# Designing a nanobody against a Shewanella DUF3081 protein

The target is a DUF3081 family protein from Shewanella.

Target sequence: MNHAINMTQALRVYALVIDKGTKAQDSQQANTQQLNTESDDNSYCYEEMLAWSDYDGYTAYLKYNQVTLTLLFHGKYLLDYPSDAKLAAFIQKLNKLANEVK

Starting nanobody, numbered sequentially rather than by an antibody scheme: QVQLQESGGGLVQAGGSLRLSCATSTHNLSRYNMAWFRQAPGKEREFVAVLDGSDGRTDYANSVKNRFTISRDNAKNTVYLQMNSLKPEDTAVYYCAAVSADYPIGFEELYSNWGQGTQVTVSS

Predicted starting complex, target first:
Amino acid sequence: MNHAINMTQALRVYALVIDKGTKAQDSQQANTQQLNTESDDNSYCYEEMLAWSDYDGYTAYLKYNQVTLTLLFHGKYLLDYPSDAKLAAFIQKLNKLANEVK
Amino acid sequence: QVQLQESGGGLVQAGGSLRLSCATSTHNLSRYNMAWFRQAPGKEREFVAVLDGSDGRTDYANSVKNRFTISRDNAKNTVYLQMNSLKPEDTAVYYCAAVSADYPIGFEELYSNWGQGTQVTVSS
């Protein structure tokens, strides 16, 4: 499986989500069973794309429909996806959003 | 949006010190993560130091830790890079850069505002 992620485009989409998105609602309750892996207090959402970063500022995340793209230091990245079909949809969504950035 | 102007570069002997300044057009430095980058001839631009605008946290490239200090003067809307124990390897054009404090500090591609650069030359 070819992983054809352009880091510059991914970061532009990250910026788009932060700039045009809304902060994800924090629905945490003290005794809820929901894990915090899918809703971060500092996450933003735009066109169903979620974006957030680690506290230290060296790791950034984009998530869409069960696919997580982790953007790392020195231009590296990781992909976590449940199927090739979901990955293809993620890449298509990423490219669509990248076309909104001039 | 924010305009940046570096100053303080020059020629210095190895072991010496320089202080770079980055004058900013903002009235509120806390809205920005401020960083210094440098580019030596024939090399990719590299991260040097960053100051998180919201909480004042700083971080440094390993090659400059304990020799360089980033700081700011909020009253003067100016960011500084104090460079001590300079080495010939520190020779580069140094750039001040800014990005909204809402962005992660560690991605050069997100920095949207850059100064013109100031030359630092360290002779052996």

All structures and effects described here come from computation, not from experiment.

## 1. R57N + Y103H

In the binder's CDR2 loop, R57 hydrogen-bonds to the backbone of target Y55 and D56. In CDR3, Y103 lies against target A15, I18 and D19 and hydrogen-bonds to D19. Once R57N + Y103H is made, the predicted interaction with the target is undermined.

The variant has no reliable pose, and the starting design stays. Both new side chains are shorter and may fall short of their partners, but neither can be blamed individually.

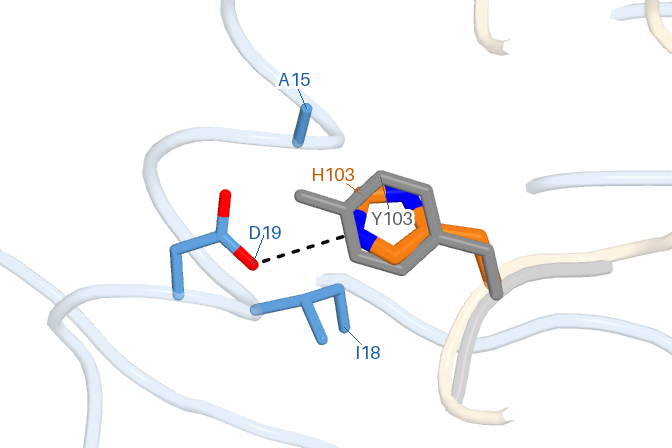
Y103H beside target A15, I18 and D19, with the old side chain in gray, the new one in orange and target residues in blue. Each close-up shows one of several predicted models, with close polar atoms joined by dashes; some don't hold up in repeat predictions, and the text doesn't count them.

## 2. I105P

Binder I105, in CDR3, rests on the target loop formed by D56, G57 and Y58. Should I105P be made, recognition of the target is expected to deteriorate sharply.

No trustworthy complex emerges, and the substitution is dropped. Proline restricts the backbone and removes its amide hydrogen, which may keep CDR3 from fitting against this loop.

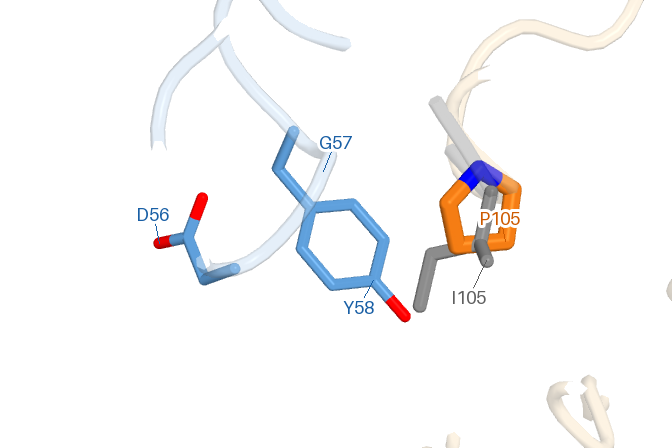
I105P with target D56, G57 and Y58.

## 3. R57G + F107Y

Binder R57 reaches the target backbone at Y55 and D56, while F107, in CDR3, sits among target L11, Y58, T59, A60, L71 and L72. What R57G + F107Y does, basically, is reduce predicted binding by a wide margin.

The new contacts cannot be assigned, and the pair is discarded. Glycine deletes a hydrogen-bonding side chain, and tyrosine brings a hydroxyl into largely nonpolar surroundings. Either could hurt, and this variant cannot separate them.

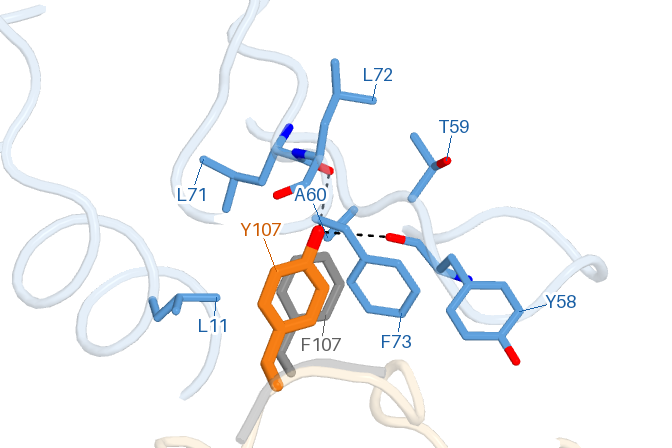
F107Y among target L11, Y58, T59, A60, L71, L72 and F73.

## 4. F107H

Here binder F107 changes alone, in its pocket between the target's helical L11 and strand residues A60, L71 and L72. Swapped into the starting design, F107H severely impairs modelled binding.

With no dependable pose, the reason has to be inferred. Histidine is smaller and more polar than phenylalanine, so it probably fills the pocket less well and costs more to take out of water. F107 stays.

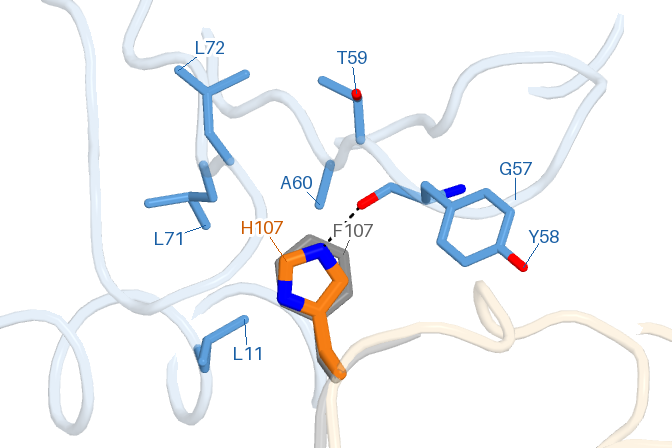
F107H among target L11, G57, Y58, T59, A60, L71 and L72.

## 5. F107Y

This variant puts tyrosine in the same pocket while leaving binder R57 intact. The complex formed by the target and the binder bearing F107Y is likely far looser than with the starting design.

Its geometry is uncertain, but the added hydroxyl is enough for a large predicted loss without R57G. The pocket may offer it neither room nor a hydrogen-bond partner, and phenylalanine is retained.

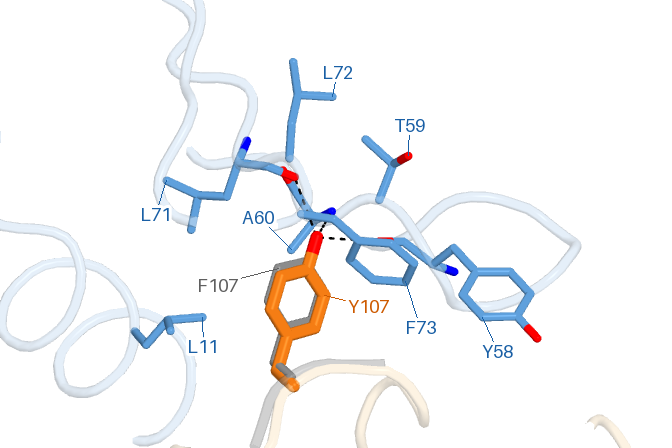
F107Y with target L11, Y58, T59, A60, L71, L72 and F73 around it.

## 6. D59E

Binder D59, in CDR2, touches target Y58 and forms a hydrogen bond with it. Once D59E is made, the computed interaction is weakened.

The variant cannot be placed with confidence and is set aside. Glutamate keeps the charge but adds a methylene group, suggesting that the bond to Y58 depends on aspartate's shorter reach.

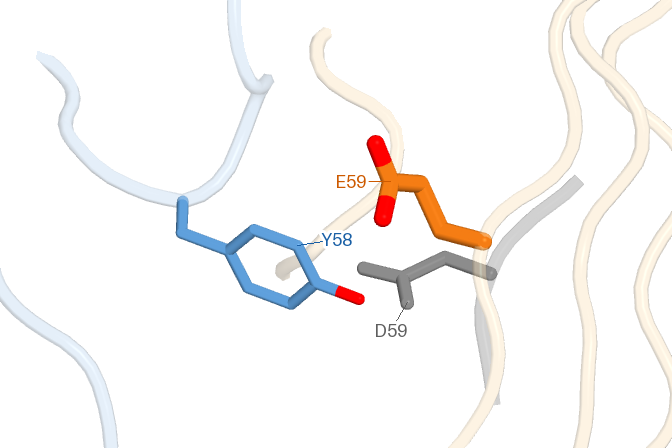
D59E next to target Y58.

## 7. I105H

Histidine now replaces binder I105, which lies along target D56, G57 and Y58. With this substitution, recognition of the target is predicted to improve.

H105 keeps the contacts with G57 and Y58, loses the one with D56, and gains a backbone-to-backbone hydrogen bond with G57. Since that bond involves no side chain, histidine may help indirectly, letting the loop settle in a way that proline would not. This variant becomes the best design so far.

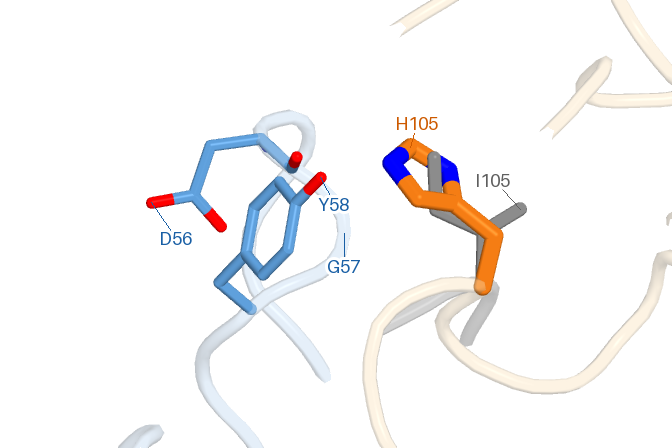
I105H against target D56, G57 and Y58.

## 8. E109D

Binder E109, in CDR3, leans on L11 in the target's helix. In effect, E109D leaves predicted binding about where it was.

D109 still touches L11 and adds a hydrogen bond to target T8. Such a bond may do little more than replace one with water, which would explain the lack of a gain. E109 is kept.

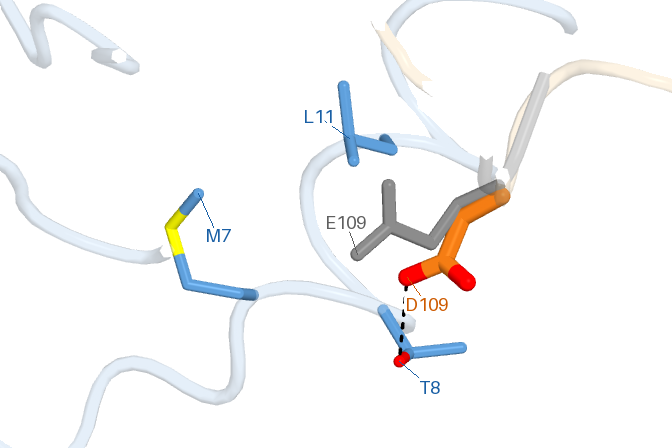
E109D near target M7, T8 and L11.

## 9. Y103L

In the best design so far, binder Y103 covers target A15 and I18 and hydrogen-bonds to D19. Swapped into that design, Y103L boosts predicted binding.

L103 gives up the bond to D19 but touches target Y14 as well as A15 and I18. Elsewhere, binder H105 loses its backbone bond to G57, and binder L110 loses contact with Y14. Leucine's fit to this hydrophobic helix face apparently outweighs those losses, and Y103L is carried forward with I105H.

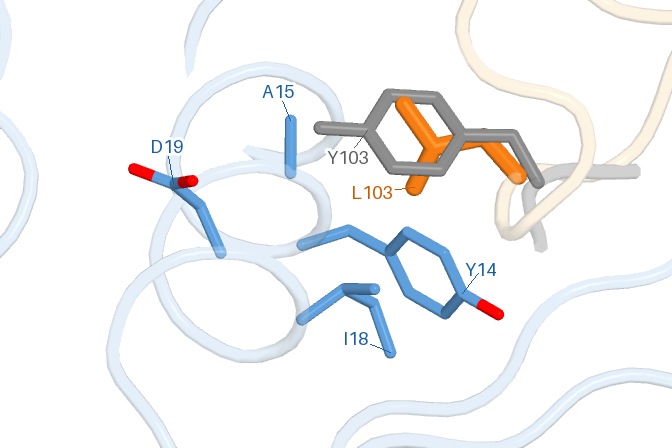
Y103L beside target Y14, A15, I18 and D19.

## 10. D102N

Binder D102, in CDR3, only grazes target I18. The complex formed with the binder bearing D102N is likely about as tight as with the best design so far.

N102 makes the same glancing contact, so the charge at this peripheral position seems to matter little. The substitution is not adopted.

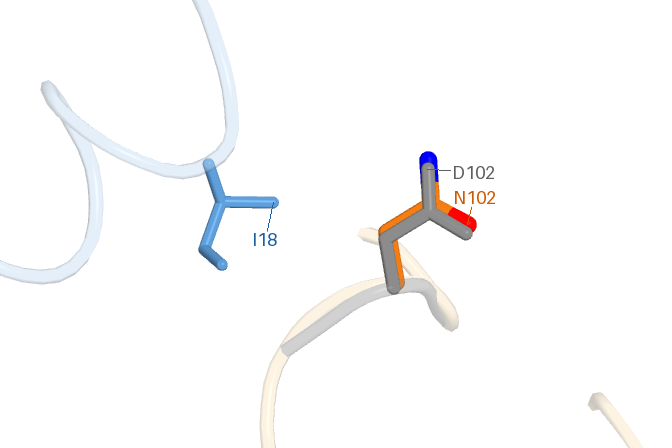
D102N near target I18.

## 11. F107W

Tryptophan takes the place of binder F107 in the pocket lined by target L11, Y58, T59, A60, L71 and L72. Once F107W is made, the modelled interaction is badly undermined.

No convincing pose is found, and F107 remains. The double ring is probably too bulky. Together with histidine and tyrosine, it points to a pocket that selects for both size and a wholly nonpolar ring.

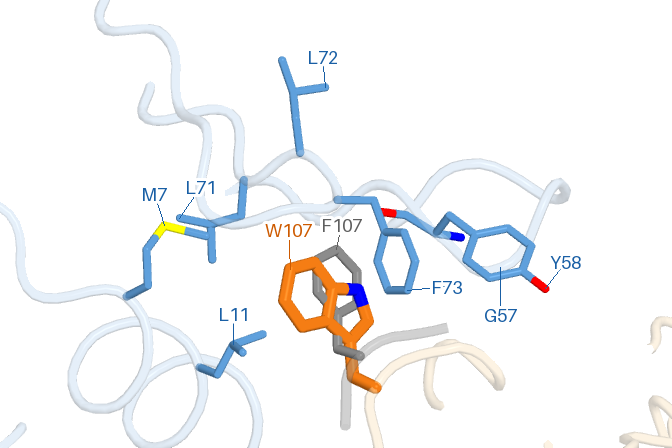
F107W among target M7, L11, G57, Y58, L71, L72 and F73.

## 12. E109P

Binder E109, which touches target L11, now becomes proline. Should E109P be made, recognition is expected to continue essentially unaltered.

P109 also rests on L11. Glutamate, aspartate and proline all maintain that contact, so a negative charge appears unnecessary here. The design keeps E109.

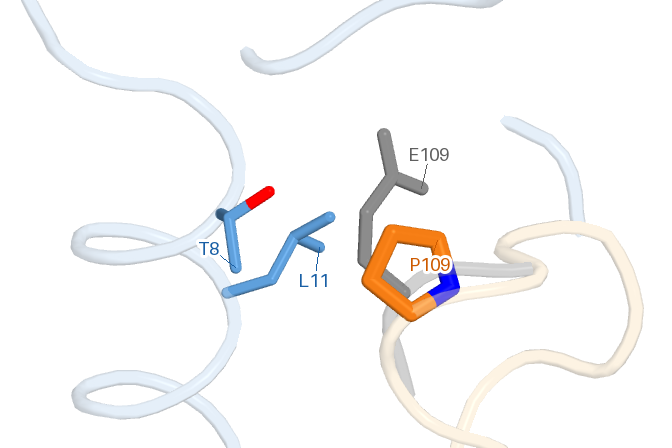
E109P with target T8 and L11.

## 13. N33H + S112V

Neither binder N33, in CDR1, nor S112, in CDR3, touches the target consistently. What N33H + S112V does is boost predicted binding.

H33 and V112 make no lasting contact either, although binder E109 now also lies against target T8. The contacts do not clearly explain the gain. An indirect effect on loop shape is possible, and neither substitution can be credited alone. Both join the best design so far.

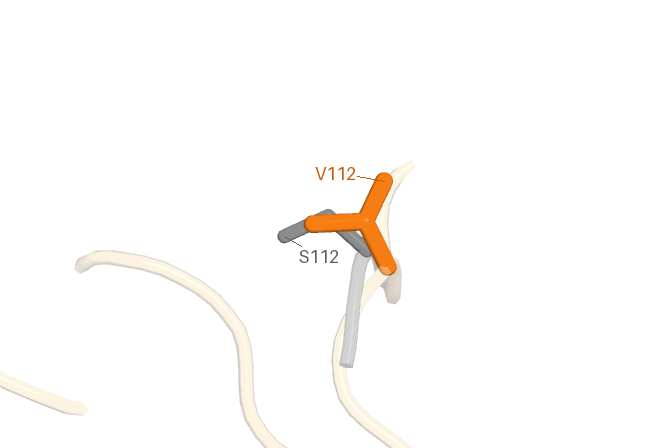
S112V, with no target residue close enough to be drawn.

## 14. D59R

At this stage, binder D59 still hydrogen-bonds to target Y58. Swapped into the best design so far, D59R impairs computed binding.

R59 lies against Y58 but does not form the hydrogen bond. Longer side chains of either charge have now fared worse, which suggests that aspartate's geometry is what counts. D59 stays.

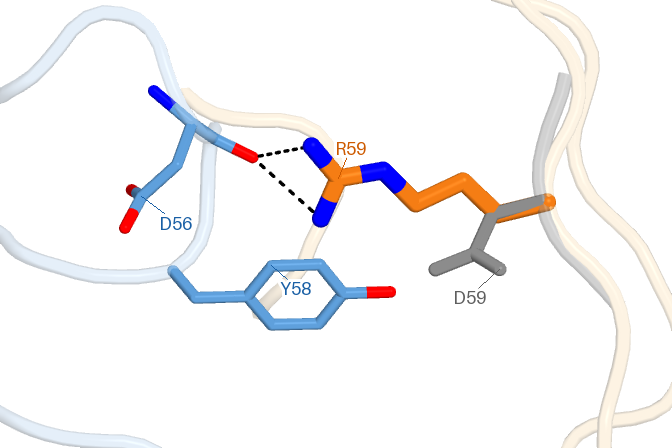
D59R near target D56 and Y58.

## 15. G106K

Binder G106, in CDR3, makes a backbone-to-backbone hydrogen bond with target G57. The complex bearing G106K is predicted to be much looser than with the best design so far.

The variant has no well-defined pose and is dropped. Glycine lets backbones approach closely and adopts angles that other residues resist, so lysine probably crowds the target or distorts the loop.

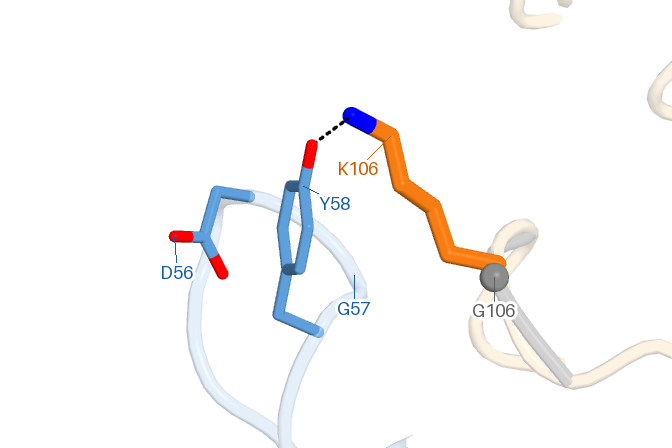
G106K against target D56, G57 and Y58.

## 16. V50D

Binder V50, in CDR2, just brushes target Y58. Once V50D is made, the predicted interaction is greatly weakened.

There is no reliable pose to inspect, and so light a contact hardly explains the loss. Valine may support the neighbouring binder loops, where a partly buried charge would be costly. V50 is retained.

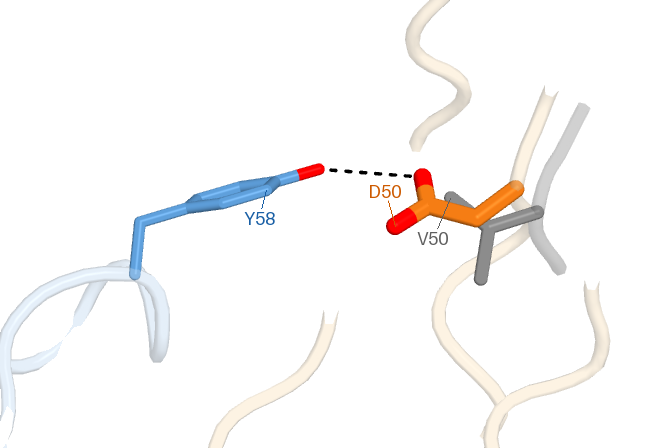
V50D beside target Y58.

## The final design and what this target wants

The best design overall is variant 13, which carries N33H + Y103L + I105H + S112V. It is predicted to bind far better than the starting nanobody, with moderate confidence in the modelled interface.

Final sequence: QVQLQESGGGLVQAGGSLRLSCATSTHNLSRYHMAWFRQAPGKEREFVAVLDGSDGRTDYANSVKNRFTISRDNAKNTVYLQMNSLKPEDTAVYYCAAVSADLPHGFEELYVNWGQGTQVTVSS

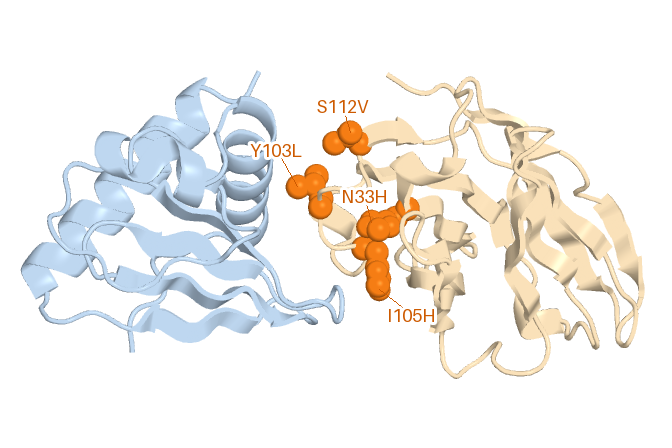
The whole final complex, with the target in pale blue, the binder in pale orange and the side chains that differ from the start as orange spheres.

The predictions favor an interface carried by CDR3, with phenylalanine at binder position 107 in the pocket formed by target L11, Y58, T59, A60, L71 and L72. At 103 they prefer leucine to tyrosine against the target helix at Y14, A15 and I18. Along the target's G57 and Y58, they favor histidine at 105 and glycine at 106, supported from CDR2 by a short, hydrogen-bonding aspartate at 59.

Binder R57, P104 and L110 also touch the target, though their individual importance is untested. H33 and V112 are favored as a pair, while positions 102 and 109 tolerate the substitutions tried.

The predictions argue most strongly against polar or larger rings at binder position 107, proline at 105, a bulky residue such as lysine at 106, and aspartate at 50. Longer charged side chains at 59 carry a smaller but clear predicted cost.